Nanobody changes against a YCII-related domain-containing protein

An arginine on a helix of the target stands out at this site: in the starting model, tyrosine, phenylalanine and aspartate residues of the nanobody's CDR3 loop all converge on it. The target is a YCII-related domain-containing protein from Alphaproteobacteria, possibly a single domain of it. All structures here are computed, and every verdict on binding comes from prediction rather than measurement.

Target sequence: MALLVSVTRVSHIPVGPELEEFHAAHKELFGDAAGKLIFLRDPNDANQAAVVGEVHDLEKMRAISRTPEGDAMMRKFGFVEQLSYFLEDD

Starting nanobody (VHH): EVQLVESGGGLVQPGGSLRLSCAASGFTLSDVYAIHWVRRAPGKGEELVARILIEVGYTYYADSVKGRFTISADISKNTAYLQMNSLRVEDTAVYYCARTKYFSPFRQGIDDFDHWGQGTLVTVSS

Numbering runs sequentially along each chain and follows no antibody scheme. The arginine is target R66, which shares a helical surface with R62, S65 and M74. Beside it, a target strand carrying V80 and E81 meets the binder's CDR1 and CDR2. Each trial changes the best design so far, called the baseline, and is compared with it.

Trial 1. E55M replaces a CDR2 glutamate that forms a salt bridge with target R75, and F106W enlarges a CDR3 ring lying against target L4, M61, R62 and S65. When the pair is modeled, the complex is strongly destabilized, and the baseline stays. No reliable pose emerges. Losing the charge pair or crowding the ring's site could be responsible, but the trial cannot separate them.

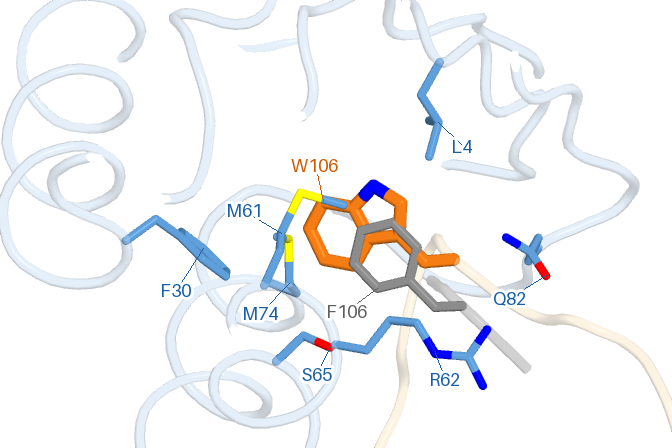
F106W, with the old side chain in gray, the new one in orange, and target residues including L4, M61, R62 and S65 in blue. Here and below, any dashes link polar atoms that lie close in one sampled model; some don't hold up in repeat predictions, and the text doesn't count them.

Trial 2. V32D puts an acid in CDR1, where the valine only grazes target R75. The change leaves the nanobody a much weaker predicted binder and is dropped. The variant cannot be placed with confidence. An aspartate near an arginine looks attractive on paper, and the valine's marginal contact does not explain so large a loss.

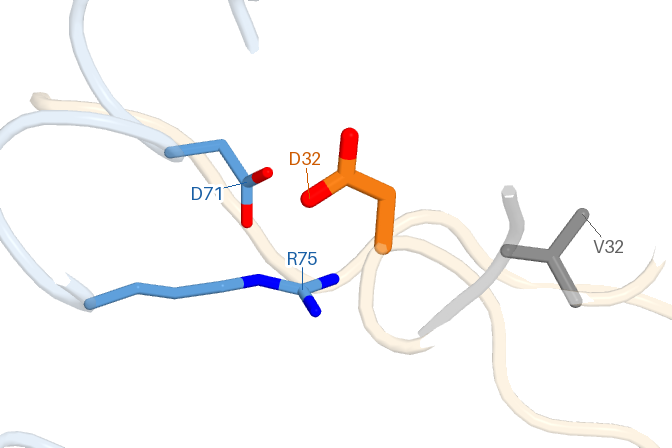
V32D laid onto the baseline pose, with target D71 and R75.

Trial 3. L53Y and Y58S alter CDR2, where the leucine rests on target E81 and the tyrosine on target R9 and V80. For this variant, predicted affinity falls far below the baseline, so neither is kept. Its binding geometry is uncertain. Serine may leave V80 uncovered, or tyrosine may be too bulky at binder position 53.

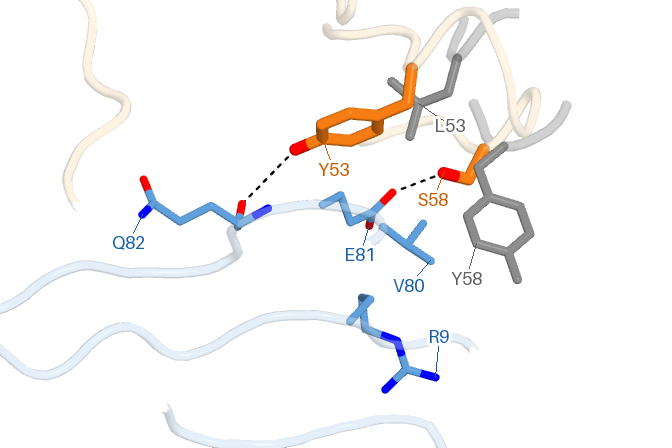
L53Y and Y58S with target R9, V80, E81 and Q82.

Trial 4. Y102K replaces a CDR3 ring spread over target R66, T67, P68 and D71, while D112Y replaces the acid paired with target R62 and R66. Modeled together, they greatly destabilize the complex and are discarded. No dependable contacts can be read. Both make the loop more positive, which plausibly suits these arginines poorly.

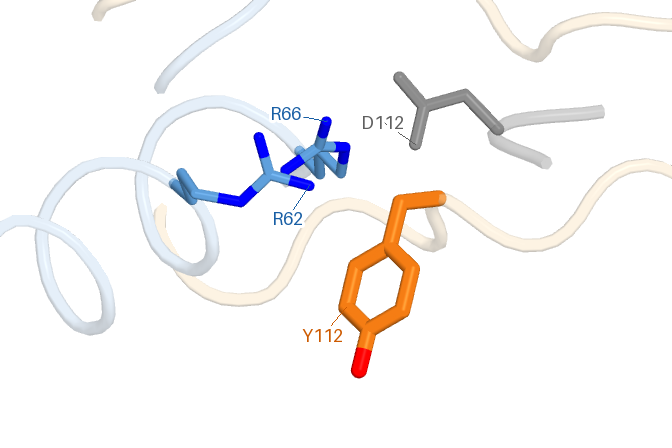
D112Y superimposed on the baseline pose, with target R62 and R66.

Trial 5. V32N puts a neutral amide in place of the valine at the fringe of target R75. It makes for a far weaker binder in the prediction, and valine stays. The pose is unresolved. Negative charge alone therefore seems not to explain trial 2; the valine may instead help shape CDR1.

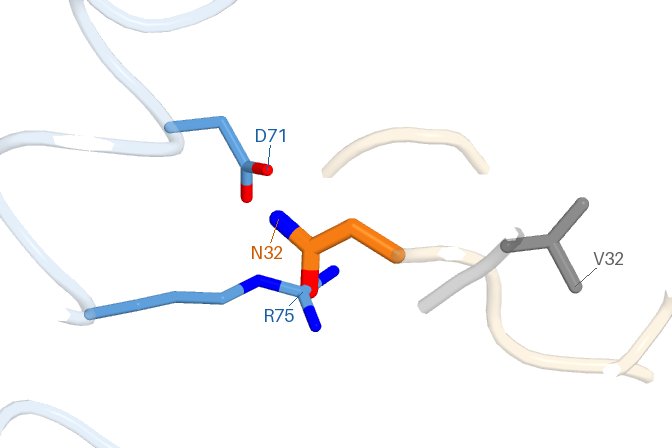
V32N laid onto the baseline pose, beside target D71 and R75.

Trial 6. D112E lengthens the CDR3 acid that bridges target R62 and R66. Predicted affinity stays about level, and the baseline keeps aspartate. Glutamate preserves the salt bridges and also leans on R66. Binder P105 gains a backbone hydrogen bond to target S6, and binder F106 trades packing on target R62 for M74. The flexible arginines can probably accommodate either length of acid.

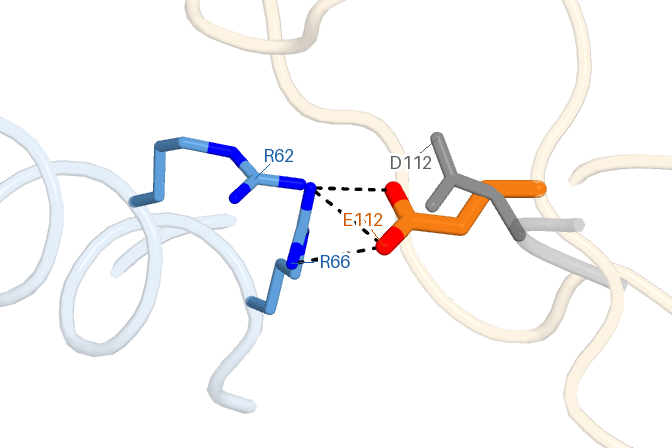
D112E with target R62 and R66.

Trial 7. L53K puts a positive charge where the leucine lies against target E81. When it is modeled, the complex is severely destabilized, and the change is rejected. There is no trustworthy pose in which to look for a new salt bridge. Binder R51 already pairs with E81, so another cation may add repulsion while sacrificing the leucine's fit.

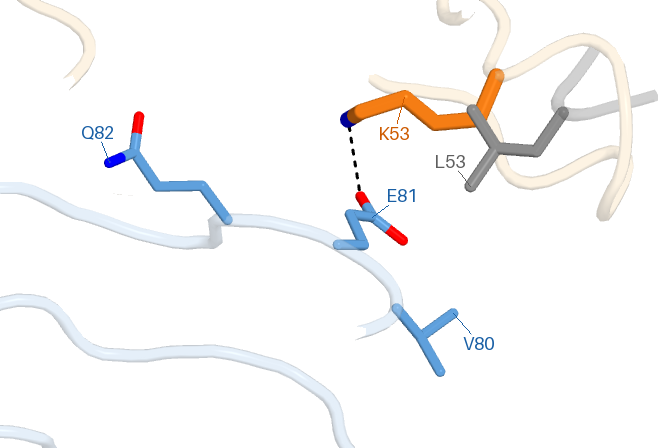
L53K near target V80, E81 and Q82.

Trial 8. Y102I substitutes a branched aliphatic side chain for the ring covering target R66, T67, P68 and D71. This leaves a much weaker predicted binder, so tyrosine remains. The model finds no convincing placement. Hydrophobicity alone apparently cannot replace the tyrosine's broad, flat surface.

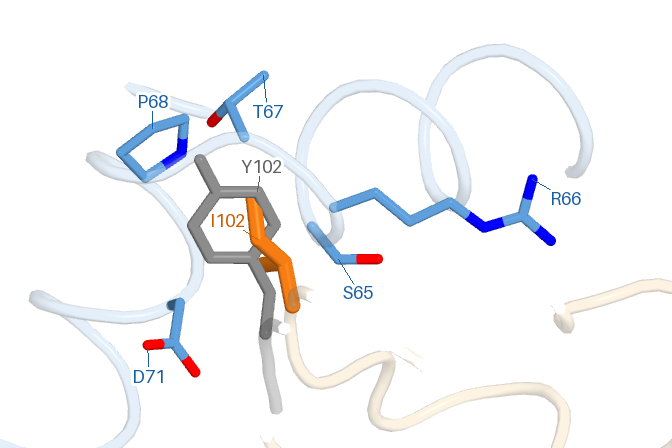
Y102I with target S65, R66, T67, P68 and D71.

Trial 9. Y58E puts an acid where the tyrosine meets target R9 and V80, and F106W enlarges the ring against target L4, M61, R62 and S65. Computed affinity drops steeply, and the baseline holds. The new contacts cannot be trusted. Each position has figured in an earlier losing pair, but neither of these changes has been isolated, so either could carry the cost.

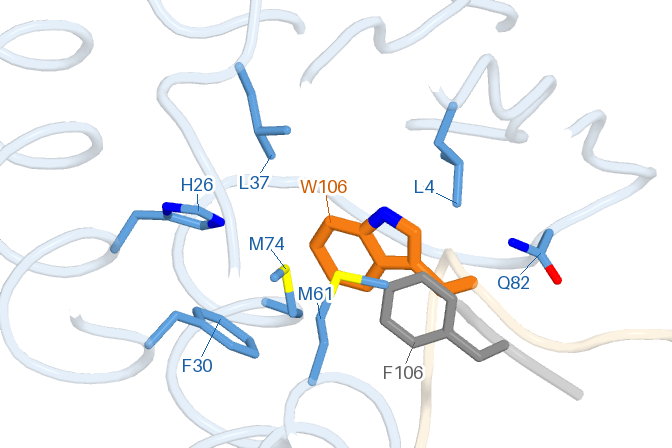
F106W among target L4, F30, M61, M74 and Q82.

Trial 10. R51Y and L53I change the CDR2 residues that engage target E81, the arginine by a salt bridge and the leucine by packing. With both modeled, the complex is much less stable, and neither is carried forward. No clear docking results. Leaving E81 without its countercharge is a likely cost, though isoleucine's different branching may also matter.

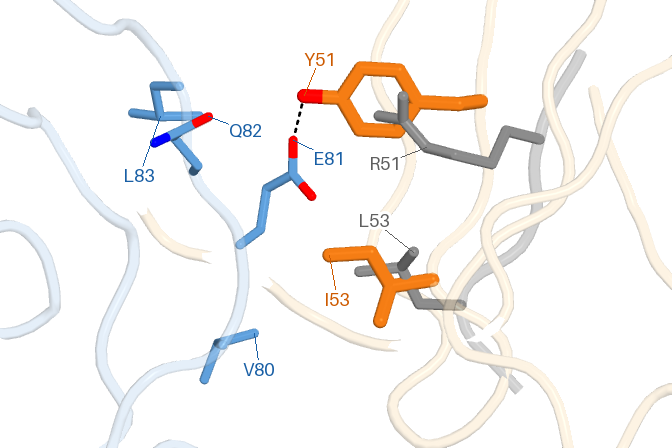
R51Y and L53I with target V80, E81, Q82 and L83.

Trial 11. S104D replaces a CDR3 serine that hydrogen-bonds to target S65. The nanobody is predicted to be about as good a binder as before, and the baseline keeps serine. The aspartate lies against target R66 and forms a salt bridge with it. One polar interaction seems to pay for the loss of the other.

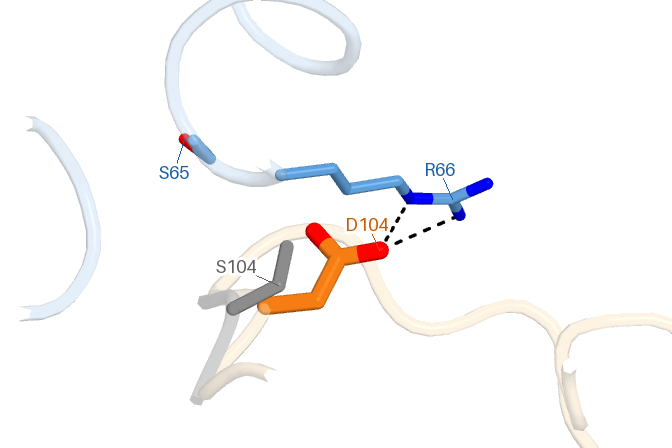
S104D beside target S65 and R66.

Trial 12. F106V shrinks the residue that sits against target L4, M61, R62 and S65 and makes backbone hydrogen bonds to R62 and R66. Expected affinity stays roughly level, and the change is not adopted. Valine still touches M61 and R62, while binder S104 settles against R66. A smaller hydrophobe appears sufficient here, at least in this version of the loop.

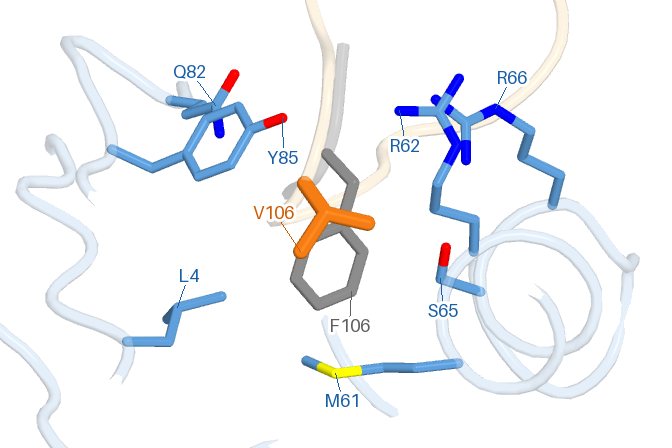
F106V with target L4, M61, R62, S65 and R66.

Trial 13. T100D introduces an acid at a CDR3 position with no persistent target contact. When it is modeled, the complex is stabilized, and the variant becomes the baseline. The aspartate has no steady partner either, but binder S104 now packs against and hydrogen-bonds to target R66, and binder F106 reaches target Y85. The benefit may be indirect, through loop shape or longer-range attraction to the target's arginines.

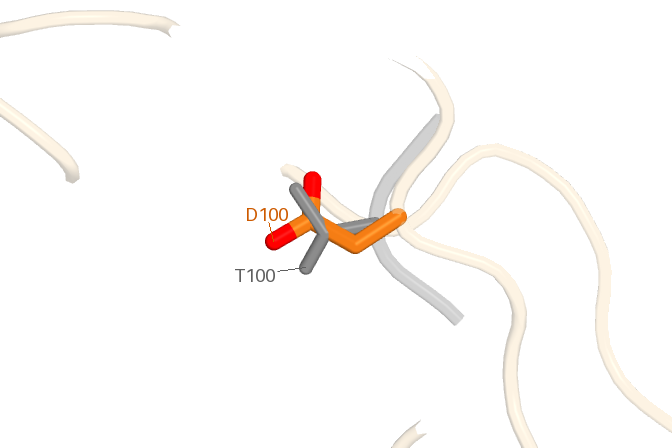
T100D, with no target residue close enough to be drawn.

Trial 14. P105W replaces a CDR3 proline that now rests on target S65, and R107P replaces an arginine that only brushes target R66. Together they leave a far stronger predicted binder, and both join T100D in the baseline. Binder W105 nestles against target F30, M61, S65, M74, F79 and Q82, with a backbone hydrogen bond to S65, while binder P107 meets Q82. Elsewhere in the binder, Y60 gains a hydrogen bond to target E81, D100 a salt bridge to target R66 and D112 a backbone hydrogen bond to that arginine; S104 loses its bond to target S65. The indole probably fills a hydrophobic pocket that proline could not. The new proline may also stiffen the loop while removing a repulsive charge, so the credit cannot be divided.

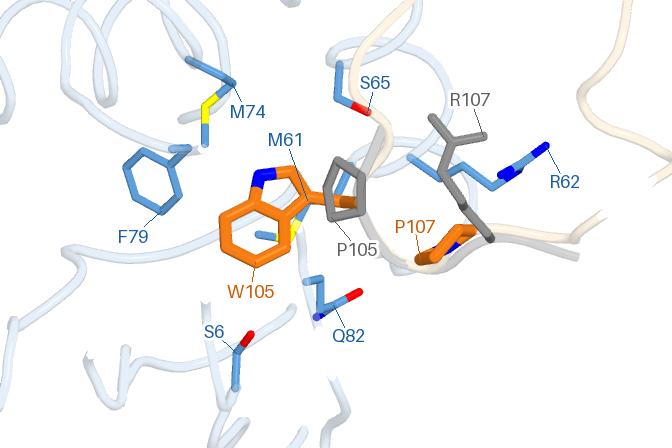
P105W and R107P with target M61, S65, M74, F79 and Q82.

Trial 15. Y33K replaces a CDR1 tyrosine that touches target V80 and hydrogen-bonds to its backbone; D112W replaces the acid engaging target R62 and R66. Predicted affinity falls sharply relative to the baseline, and both are dropped. The variant has no well-defined pose. The lost strand contact, the lost negative charge and the indole's bulk are all plausible causes.

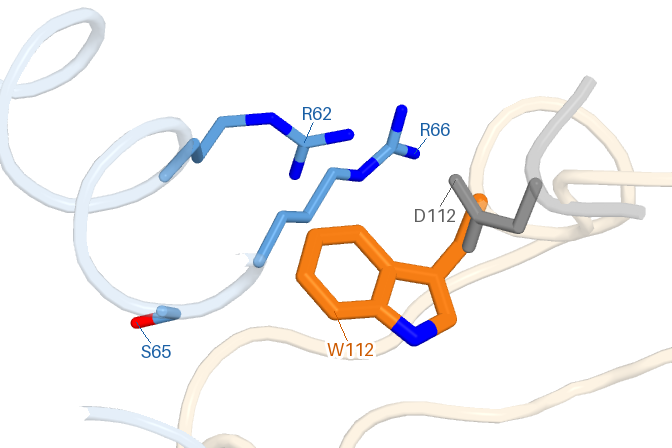
D112W with target R62, S65 and R66.

Trial 16. Y58F removes the hydroxyl from the ring on target R9 and V80, and Y102W enlarges the ring on target R66, T67, P68 and D71. In the model, the pair strongly destabilizes the complex, so both tyrosines stay. The new rings keep the same neighbors, but binder Y60 loses its hydrogen bond to target E81. That small difference hardly explains the size of the loss, and it does not identify the change responsible.

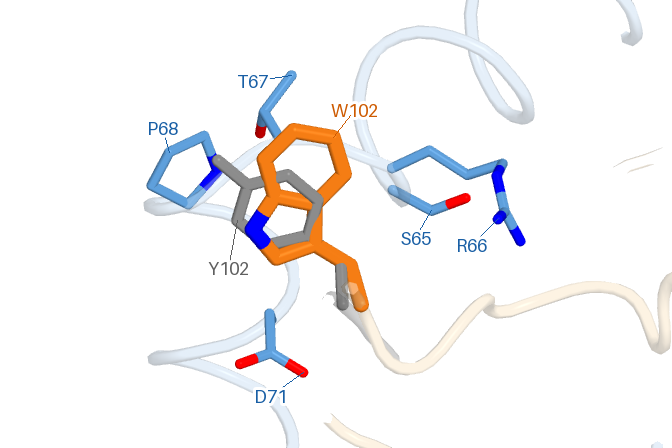
Y102W with target S65, R66, T67, P68 and D71.

Trial 17. V32I adds a carbon to the valine that skims target R75. The result is a much weaker predicted binder, and the baseline is retained. Isoleucine touches R75 just as lightly, so the contacts offer no explanation. With aspartate, asparagine and isoleucine all disfavored, CDR1 may depend on valine's exact size and shape.

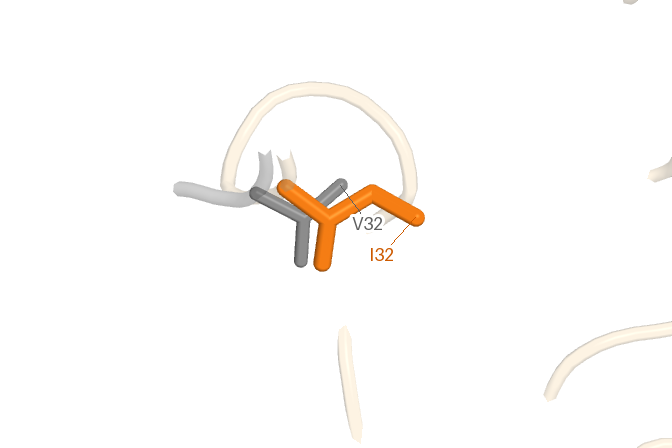
V32I, with no target residue near enough to be shown.

Trial 18. D100T restores threonine in place of the acid now paired with target R66, and Q108D puts an acid where a CDR3 glutamine lies against target R62. For this variant, predicted affinity falls, and neither change is kept. Binder T100 has no lasting contact, and D108 scarcely reaches R66. Binder D112 loses its salt bridge to R62 and its backbone bond to R66, and binder Y60 lets go of target E81. Net charge is unchanged, which suggests that the acid's placement matters, although losing the glutamine may contribute.

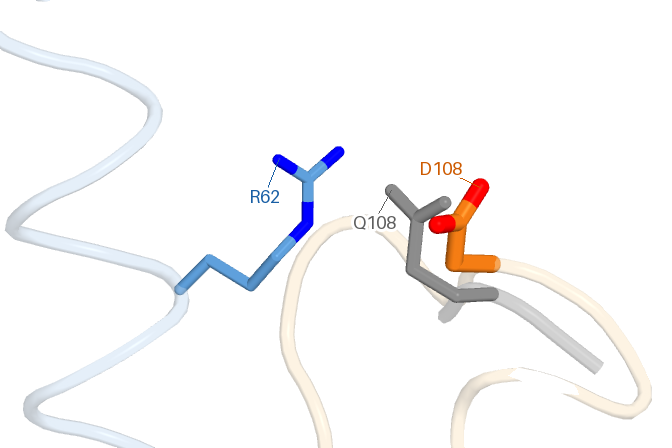
Q108D beside target R62.

Trial 19. Y102F removes only the hydroxyl from the tyrosine lying across target R66, T67, P68 and D71. When it is modeled, the complex is greatly destabilized, and tyrosine stays. Phenylalanine covers the same residues, while the hydrogen bond from binder Y60 to target E81 disappears. The hydroxyl has no evident bonding partner, so its importance is unexplained; it may help position the ring or the loop.

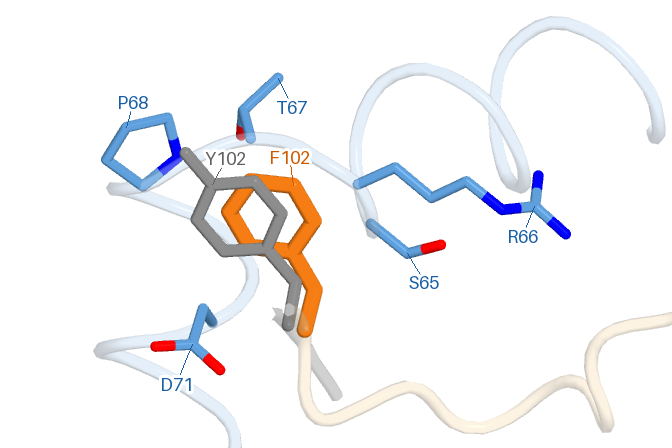
Y102F with target S65, R66, T67, P68 and D71.

The best design overall comes from trial 14 and carries T100D, P105W and R107P. It is predicted to bind far better than the starting nanobody, and its interface is modeled with confidence.

Final sequence: EVQLVESGGGLVQPGGSLRLSCAASGFTLSDVYAIHWVRRAPGKGEELVARILIEVGYTYYADSVKGRFTISADISKNTAYLQMNSLRVEDTAVYYCARDKYFSWFPQGIDDFDHWGQGTLVTVSS

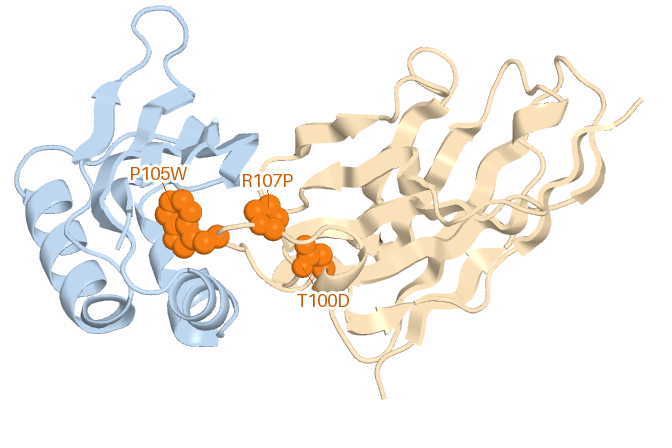
The whole final complex, with the target in pale blue, the binder in pale orange and the side chains from T100D, P105W and R107P as orange spheres.

Against this target, the predictions favor a CDR3 that combines hydrophobic bulk with well-placed acids. Tryptophan at binder position 105, together with proline at 107, gives the largest gain, with the indole among target F30, M61, M74 and F79. Acids at binder positions 100 and 112 complement target R62 and R66. In the starting loop, glutamate serves about equally well at 112, as do aspartate at 104 and valine at 106.

The predictions also favor keeping the surrounding contacts. Binder Y33, V56 and Y58 cover target V80; binder R51, L53 and Y60 surround target E81; binder E55 pairs with target R75; and binder F103 lies against target M74 and F79. Most of these are untested individually. The clearest things to avoid are replacing binder Y102 or V32, even with close relatives, and putting lysine at binder position 53. Pairs of changes that swap a salt-bridging residue for an uncharged one also fare badly in the models.